Biochemist: What is the target, and what are the starting sequences?

Structural biologist: It is a phosphoesterase from Planctomycetia, possibly just one domain of the protein, and the binder is an 83-residue minibinder. All structures and effects here come from computer prediction, with no experiment behind them.

Target: MKLGILSDTHGNIENTKRAMDIFRLHGVSEIIHCGDVGSAEVVKILAEIPCHFVFGNTDMPGTIRKAVLEAGQTCWDYLGTIEREGSQIAFLHGHDWRTLEELVQSGRFQLICTGHTHEFHWMIHGETKLLNPGALHRTAAPSVAILKLPELQVELERV

Starting binder: NPMTPEELRARAAELERRVDELMAEVRADPGAKHAKFTMSLAQQAKRQAEKVRADPDGDMADLVENMLEDVKRFLERARRARQ

The predicted pose of the binder on its target:
């Protein structure tokens, strides 16, 4: 299966729509948004595919939670965890390095998805993979990631 | 009082200096349990500091200060781990 991973949309409608088109083209069946959503309209655009949300450091939690629930999607507040095709996957915004380090140290997750830094990043630490899909706003190179399971193979897509 | 562009640039420069110290500590003990993870976070923080220093956007002040706090905490731990 394929997961679409994006972050730091900051209310950028145009780039969110472009990202959604990329996800549909690649046959993405589920989306993870790693925070700094920025507006309810971003939620509505992404909600055509099953989608998971966490809060970033710039989000207004009550506003974002309401939009996610109204769209029939899943809001995890600050830390989400799912299991797909044998992989334990955590996702959080990543602005709290202590929480992120604790998740890595736990050894419980094959993949941890973050945002916050606005930079694509892919790293292997032991058996844990760390992914940042980049940002859709405040960047010269807007990007999303497509993750293929069960292989845990990542593809960077420029938006 | 919001931070001026010059003040934010100075804070971003401070972040770069602290990141360089952290990277040096990590390189001095590459066998430490979390060396590769800590280096990755440090490199990301450095790239953000460089961007803010080049184009100081007031909206980035909280990011810079949060990263400074984290880098200082990690630096202290890296020094203890080498004892």
């Amino acid at each position: 299966m394929k997961l679409g991973i994006l972050s730091d949309t900051h209310g950028n409608i145009e780039n969110t729509k472009r990202a959604m088109d990329i996800f549909r083209l690649h046959g993405v069946s589920e989306i993870i948004h790693c925070g700094d959503v920025g507006s309810a309209e971003v939620v509505k655009i992404l909600a055509e595919i099953p989608c998971h949300f966490v809060f970033g450091n710039t989000d207004m939690p009550g506003t974002i939670r309401k939009a996610v629930l109204e769209a029939g999607q899943t809001c995890w507040d600050y830390l989400g965890t799912i299991e797909r095709e044998g992989s334990q996957i955590a996702f959080l915004h990543g602005h709290d390095w202590r929480t992120l380090e604790e998740l890595v140290q736990s050894g419980r997750f094959q993949l941890i998805c973050t945002g916050h830094t606005h930079e694509f990043h892919w790293m292997i630490h032991g058996e844990t993979k760390l992914l940042n899909p980049g940002a859709l706003h405040r960047t010269a190179a807007p990007s999303v990631a497509i993750l293929k399971l069960p292989e845990l193979q990542v593809e960077l897509e420029r938006v | 009082n919001p931070m001026t562009p010059e003040e934010l640039r100075a804070r971003a420069a401070e972040l770069e200096r602290r990141v360089d110290e952290l990277m040096a500590e990590v390189r001095a003990d590459p066998g430490a349990k979390h060396a590769k993870f800590t280096m990755s976070l440090a490199q990301q923080a450095k790239r953000q500091a460089e961007k803010v220093r080049a184009d100081p956007d007031g909206d980035m002040a909280d990011l810079v200060e949060n990263m400074l706090e984290d880098v200082k905490r990690f630096l202290e731990r890296a020094r203890r781990a080498r004892q």

Biochemist: Where is the site?

Structural biologist: It spans a target helix carrying W97, R98, E101 and V104, strand residues including H121, M123 and H125, and loop residues including H95, H116, T117 and E119. The binder faces it mainly with its second and third helices.

Biochemist: What does K36R do in the binder's second helix?

Structural biologist: It is predicted to be neutral. Lysine only grazes the target's M123, I124 and H125, while arginine rests against M123 and hydrogen-bonds to the I124 backbone. Those contacts bring no evident gain, so K36 stays.

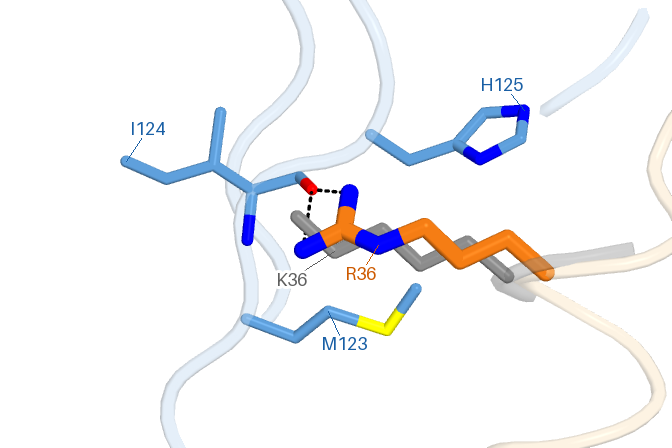
K36R near target M123, I124 and H125, with the old side chain gray, the new one orange and target residues blue. Only one of the repeated predictions is pictured each time, with dashes for its possible hydrogen bonds; the text counts only contacts that most of the models share.

Biochemist: And D70N, in the third helix?

Structural biologist: Predicted affinity rises sharply. Aspartate simply lies against the target's W97; asparagine keeps that contact and hydrogen-bonds to the backbone at H95 and W97. Its amide can donate hydrogen bonds, which a carboxylate cannot, and probably costs less to bury. Binder N66 also engages the target's H95 and H116, although binder S40 and Q44 lose hydrogen bonds to target H121 and T117, respectively. This becomes the working design.

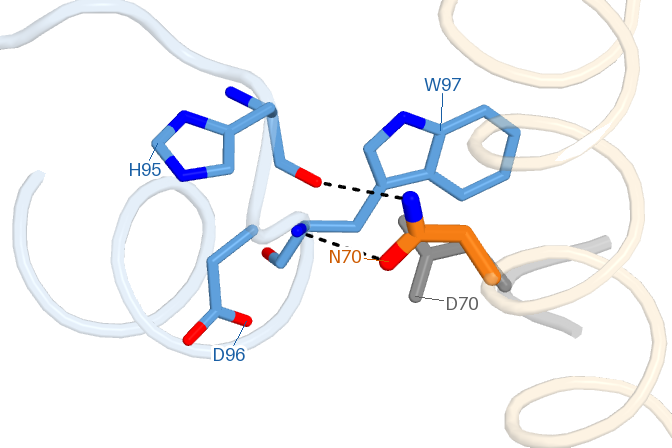
D70N with target H95, D96 and W97.

Biochemist: What about N70F at that same position?

Structural biologist: It is a far poorer predicted binder than the working design, and cannot be placed reliably on the target. Phenylalanine cannot make asparagine's backbone hydrogen bonds and may be too bulky here. N70 stays.

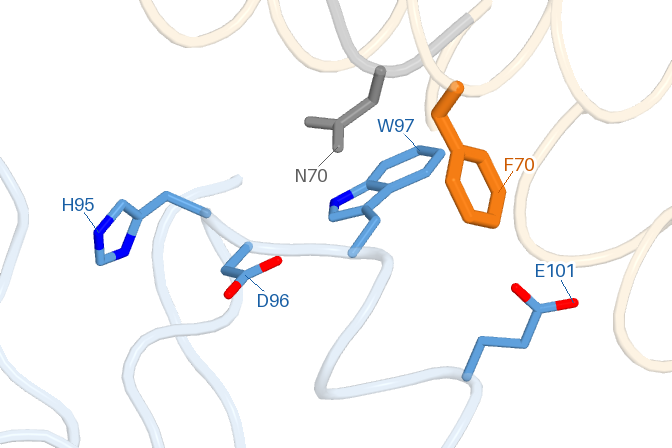
N70F with target H95, D96, W97 and E101.

Biochemist: How does R47E, a charge reversal in the second helix, fare?

Structural biologist: Predicted affinity is essentially unchanged. Arginine only brushes the target's E119 and H121, and glutamate makes no lasting contact, so there seems little to lose. The change is not kept.

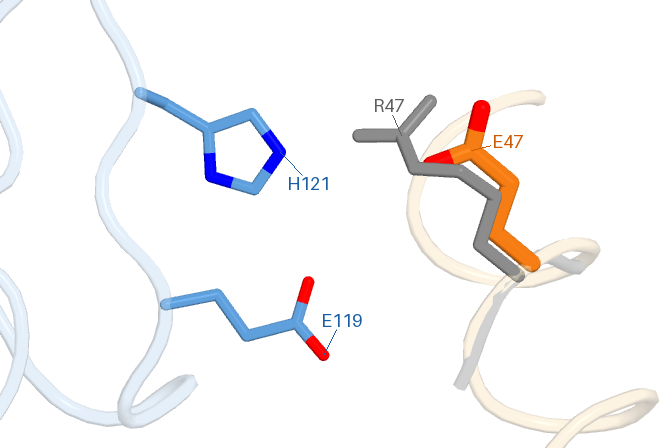
R47E with target E119 and H121.

Biochemist: What happens with R77Q, in the third helix?

Structural biologist: Predicted affinity falls steeply. Arginine forms a salt bridge with the target's E101, which uncharged glutamine hardly reaches, and binder H34 loses its contact with E101 too. The charge pair appears important, and R77 remains.

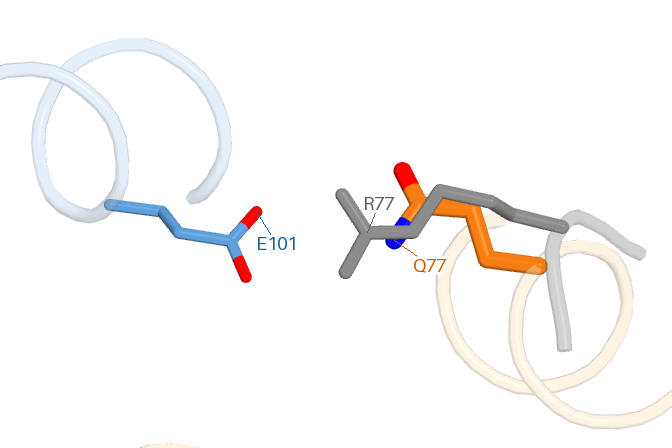
R77Q with target E101.

Biochemist: And F37L, in the second helix?

Structural biologist: That is predicted to be neutral. Phenylalanine covers the target's L100, E101, V104, H125 and L130; the smaller leucine retains only E101 and V104. Binder K36 and S40 gain contacts with the target's strands, while binder K51 loses its salt bridge to target E119 and binder L63 leaves T117. Gains may offset losses. F37 stays.

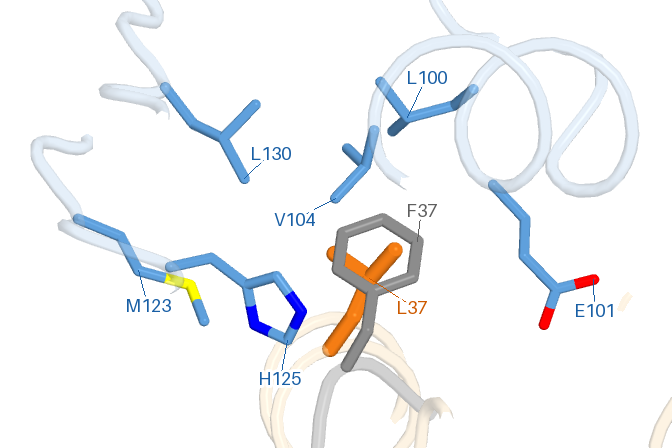
F37L with target L100, E101, V104, M123, H125 and L130.

Biochemist: What does K36R do now that N70 is present?

Structural biologist: The variant is neither a better nor a poorer predicted binder. Lysine skims the target's H125 and arginine skims I124, suggesting a peripheral position. Lysine is retained.

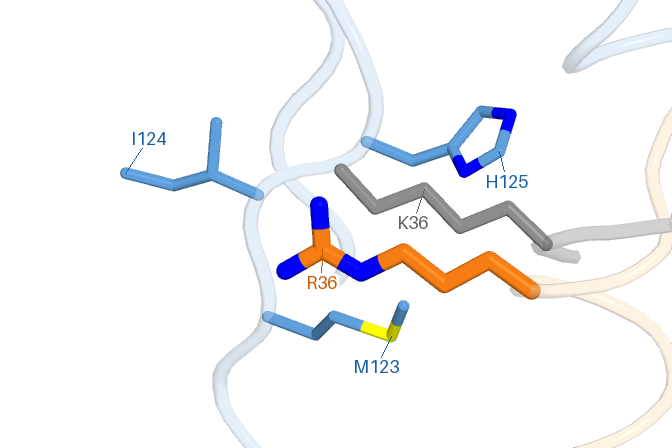
K36R with target M123, I124 and H125.

Biochemist: What about A45F, also in the second helix?

Structural biologist: It is predicted to be strongly deleterious. Alanine sits against the target's W97, and with phenylalanine no dependable binding arrangement emerges. There is probably room for a methyl group but not a ring, so A45 stays.

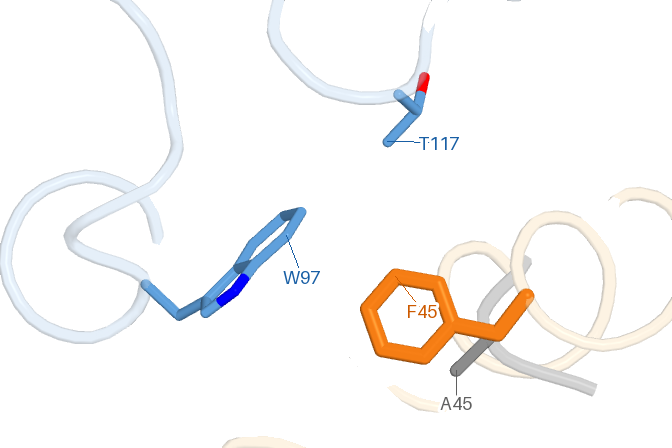
A45F with target W97 and T117.

Biochemist: Back in the third helix, how does R77E fare?

Structural biologist: It is a poorer predicted binder. The salt bridge to the target's E101 gives way to neighboring negative charges, and binder H34 loses its E101 contact. Glutamate does pair with the target's R98, and binder R73 no longer lies near that like charge, which may explain why the loss is milder than with glutamine. R77 is kept.

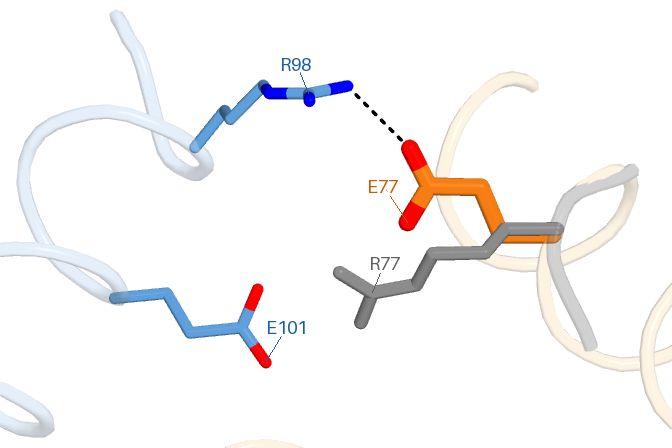
R77E with target R98 and E101.

Biochemist: And V71A, in the same helix?

Structural biologist: Predicted affinity drops a long way. Valine leans on the target's W97, whereas alanine has no consistent contact and the binder docks differently. Valine's branched, nonpolar side chain likely helps seat the tryptophan, and it stays.

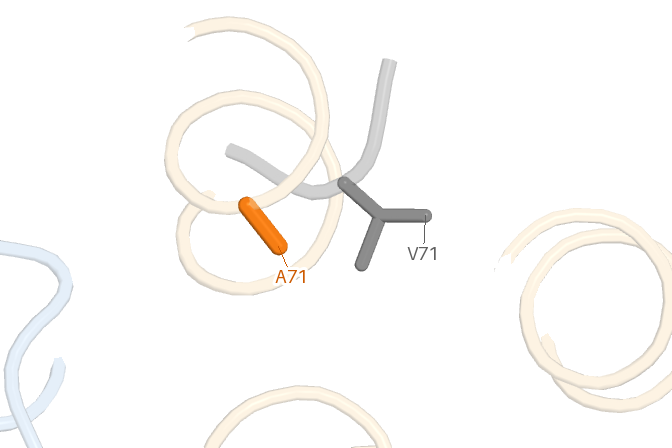
V71A, with the old binder laid onto the new pose and no target residue close enough to draw.

Biochemist: What does D62M do, earlier in that helix?

Structural biologist: It is predicted to be deleterious. Aspartate scarcely meets the target's T58, while methionine settles against it. The added contact doesn't explain the loss, and the change is dropped.

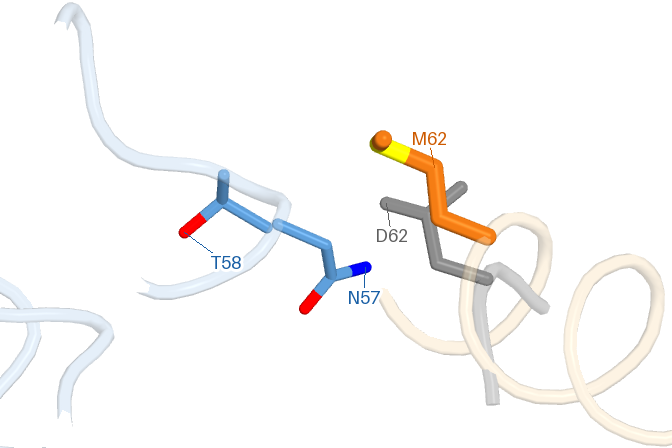
D62M with target N57 and T58.

Biochemist: And nearby D59Y?

Structural biologist: Predicted affinity falls. In the working design aspartate has no persistent target contact, and tyrosine only brushes the target's R138. The cause is unclear, though an acid near the start of a helix can stabilize it. D59 remains.

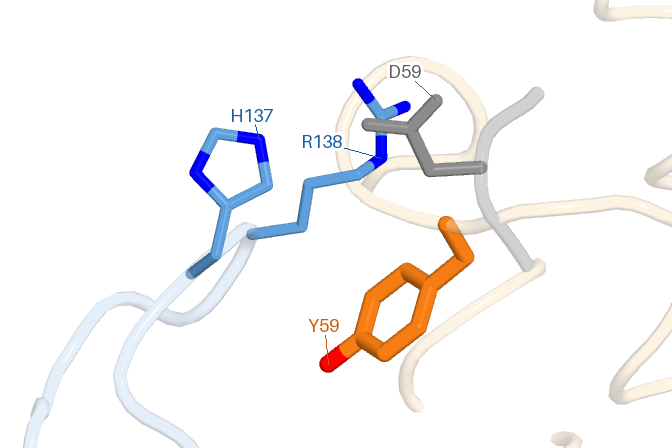
D59Y with target H137 and R138.

Biochemist: How about A42D, in the second helix?

Structural biologist: This variant is a much poorer predicted binder, with no trustworthy placement. Alanine lies at the edge of the target's W97. Aspartate may force a charge into nonpolar surroundings or weaken the helix. A42 stays.

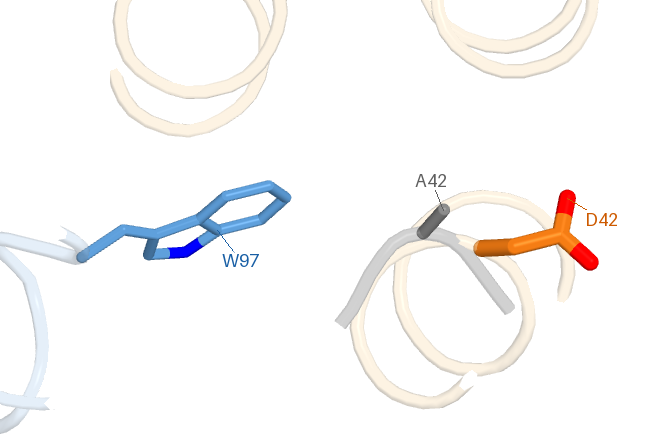
A42D near target W97, with the variant laid onto the earlier design's pose.

Biochemist: What happens with R77Y?

Structural biologist: The change is predicted to be severely deleterious, leaving the binder's position uncertain. Like glutamine and glutamate, tyrosine lacks the positive charge to pair with the target's E101, the likely common cause. Arginine stays.

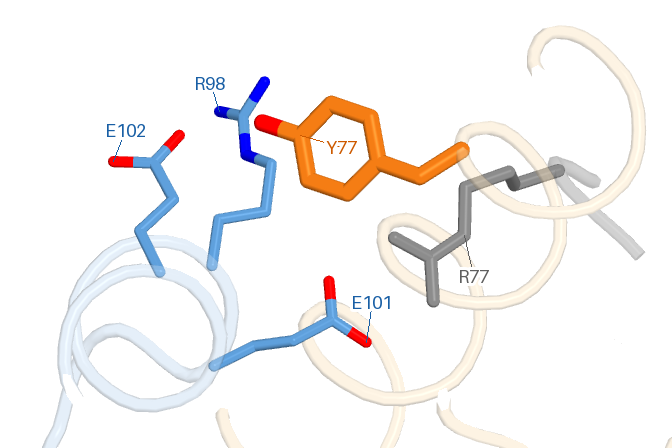
R77Y with target R98, E101 and E102, the variant laid onto the earlier design's pose.

Biochemist: And R73F, one helical turn away?

Structural biologist: Predicted affinity holds about level. Arginine sits near the target's R98, a like charge, whereas phenylalanine lies against that side chain. Any relief may be offset by binder H34 losing contact with target E101. The change is not adopted.

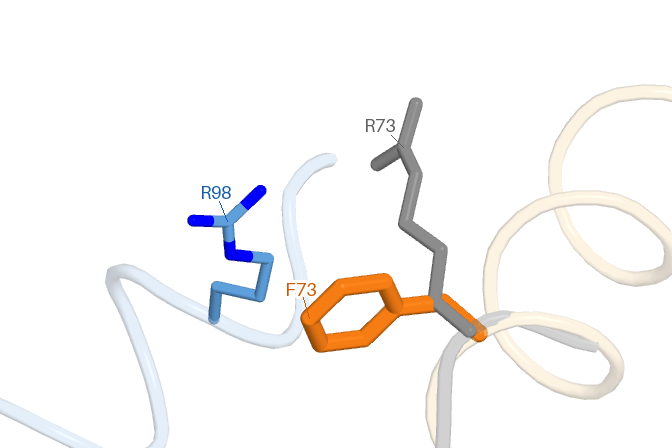
R73F with target R98.

Biochemist: What about its neighbor, with F74Y?

Structural biologist: That gives a poorer predicted binder. Phenylalanine nestles against the target's W97, R98 and E101. Tyrosine hydrogen-bonds to E101 and the W97 backbone but loses R98. Those bonds may not repay the cost of taking a hydroxyl out of water. F74 stays.

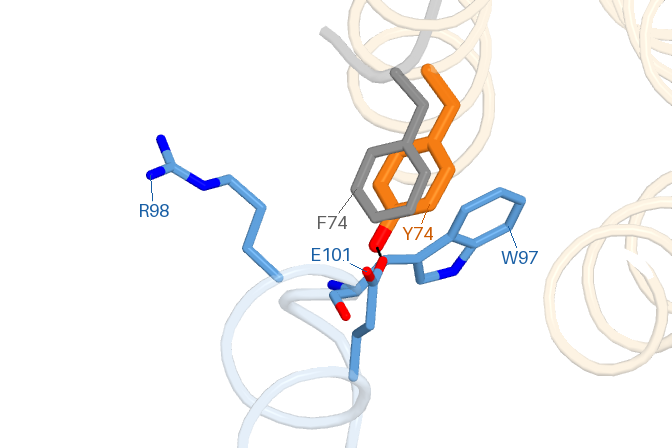
F74Y with target W97, R98 and E101.

Biochemist: How does L63H fare, in the third helix?

Structural biologist: Predicted affinity falls drastically. Leucine fits against the target's H116 and T117, and the histidine variant finds no convincing position. A flat, polar ring is probably a poor substitute for that aliphatic contact, so L63 remains.

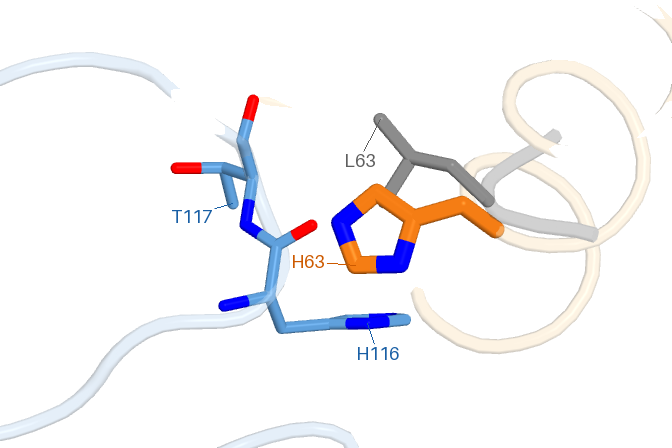
L63H with target H116 and T117, the variant laid onto the earlier design's pose.

Biochemist: And S40D, in the second helix?

Structural biologist: It is predicted to be beneficial. Serine touches the target's M123; aspartate keeps that contact, lies against H125 and hydrogen-bonds to H121 and H125. A carboxylate is a good acceptor for histidine side chains, which plausibly explains the gain. Binder F37 loses contact with target L130, and binder R73 is no longer close to target R98. The change joins the working design.

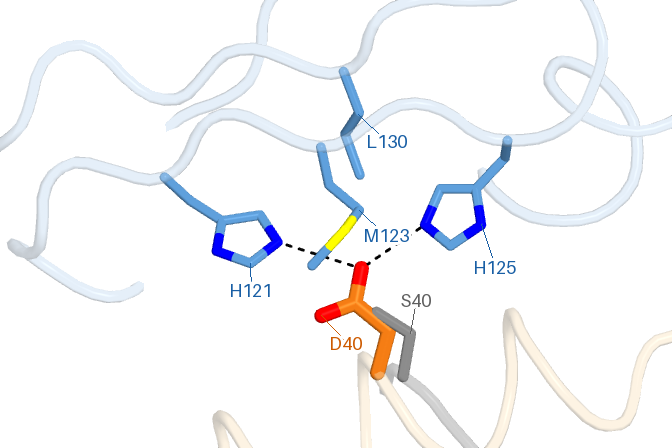
S40D with target H121, M123, H125 and L130.

Biochemist: Which design comes out best overall?

Structural biologist: The one carrying S40D+D70N. It is a far better predicted binder than the start, with a confidently modelled interface.

Final binder: NPMTPEELRARAAELERRVDELMAEVRADPGAKHAKFTMDLAQQAKRQAEKVRADPDGDMADLVENMLENVKRFLERARRARQ

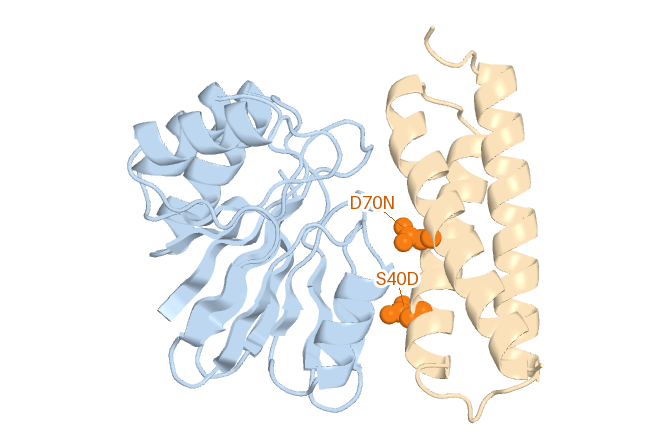
The final complex, with the target pale blue, the binder pale orange and side chains that differ from the start as orange spheres.

Biochemist: So what does this target want from a binder?

Structural biologist: The predictions favor a close, nonpolar fit around the target's W97, with small alanines at binder positions 42 and 45, valine at 71 and phenylalanine at 74. Leucine at 63 suits the target's H116 and T117. They also favor well-matched polar partners: asparagine at 70 for the target backbone at H95 and W97, aspartate at 40 for its H121 and H125, and arginine at 77 for its E101.

Binder positions 36, 37, 47 and 73 tolerate the substitutions tried, without gain. The predictions disfavor a ring at 45 or 70, an acid at 42, histidine at 63, a smaller side chain at 71, a hydroxyl at 74 and loss of the positive charge at 77. They also prefer the aspartates at 59 and 62 to the larger replacements tried, so an added contact alone is no assurance of higher predicted affinity.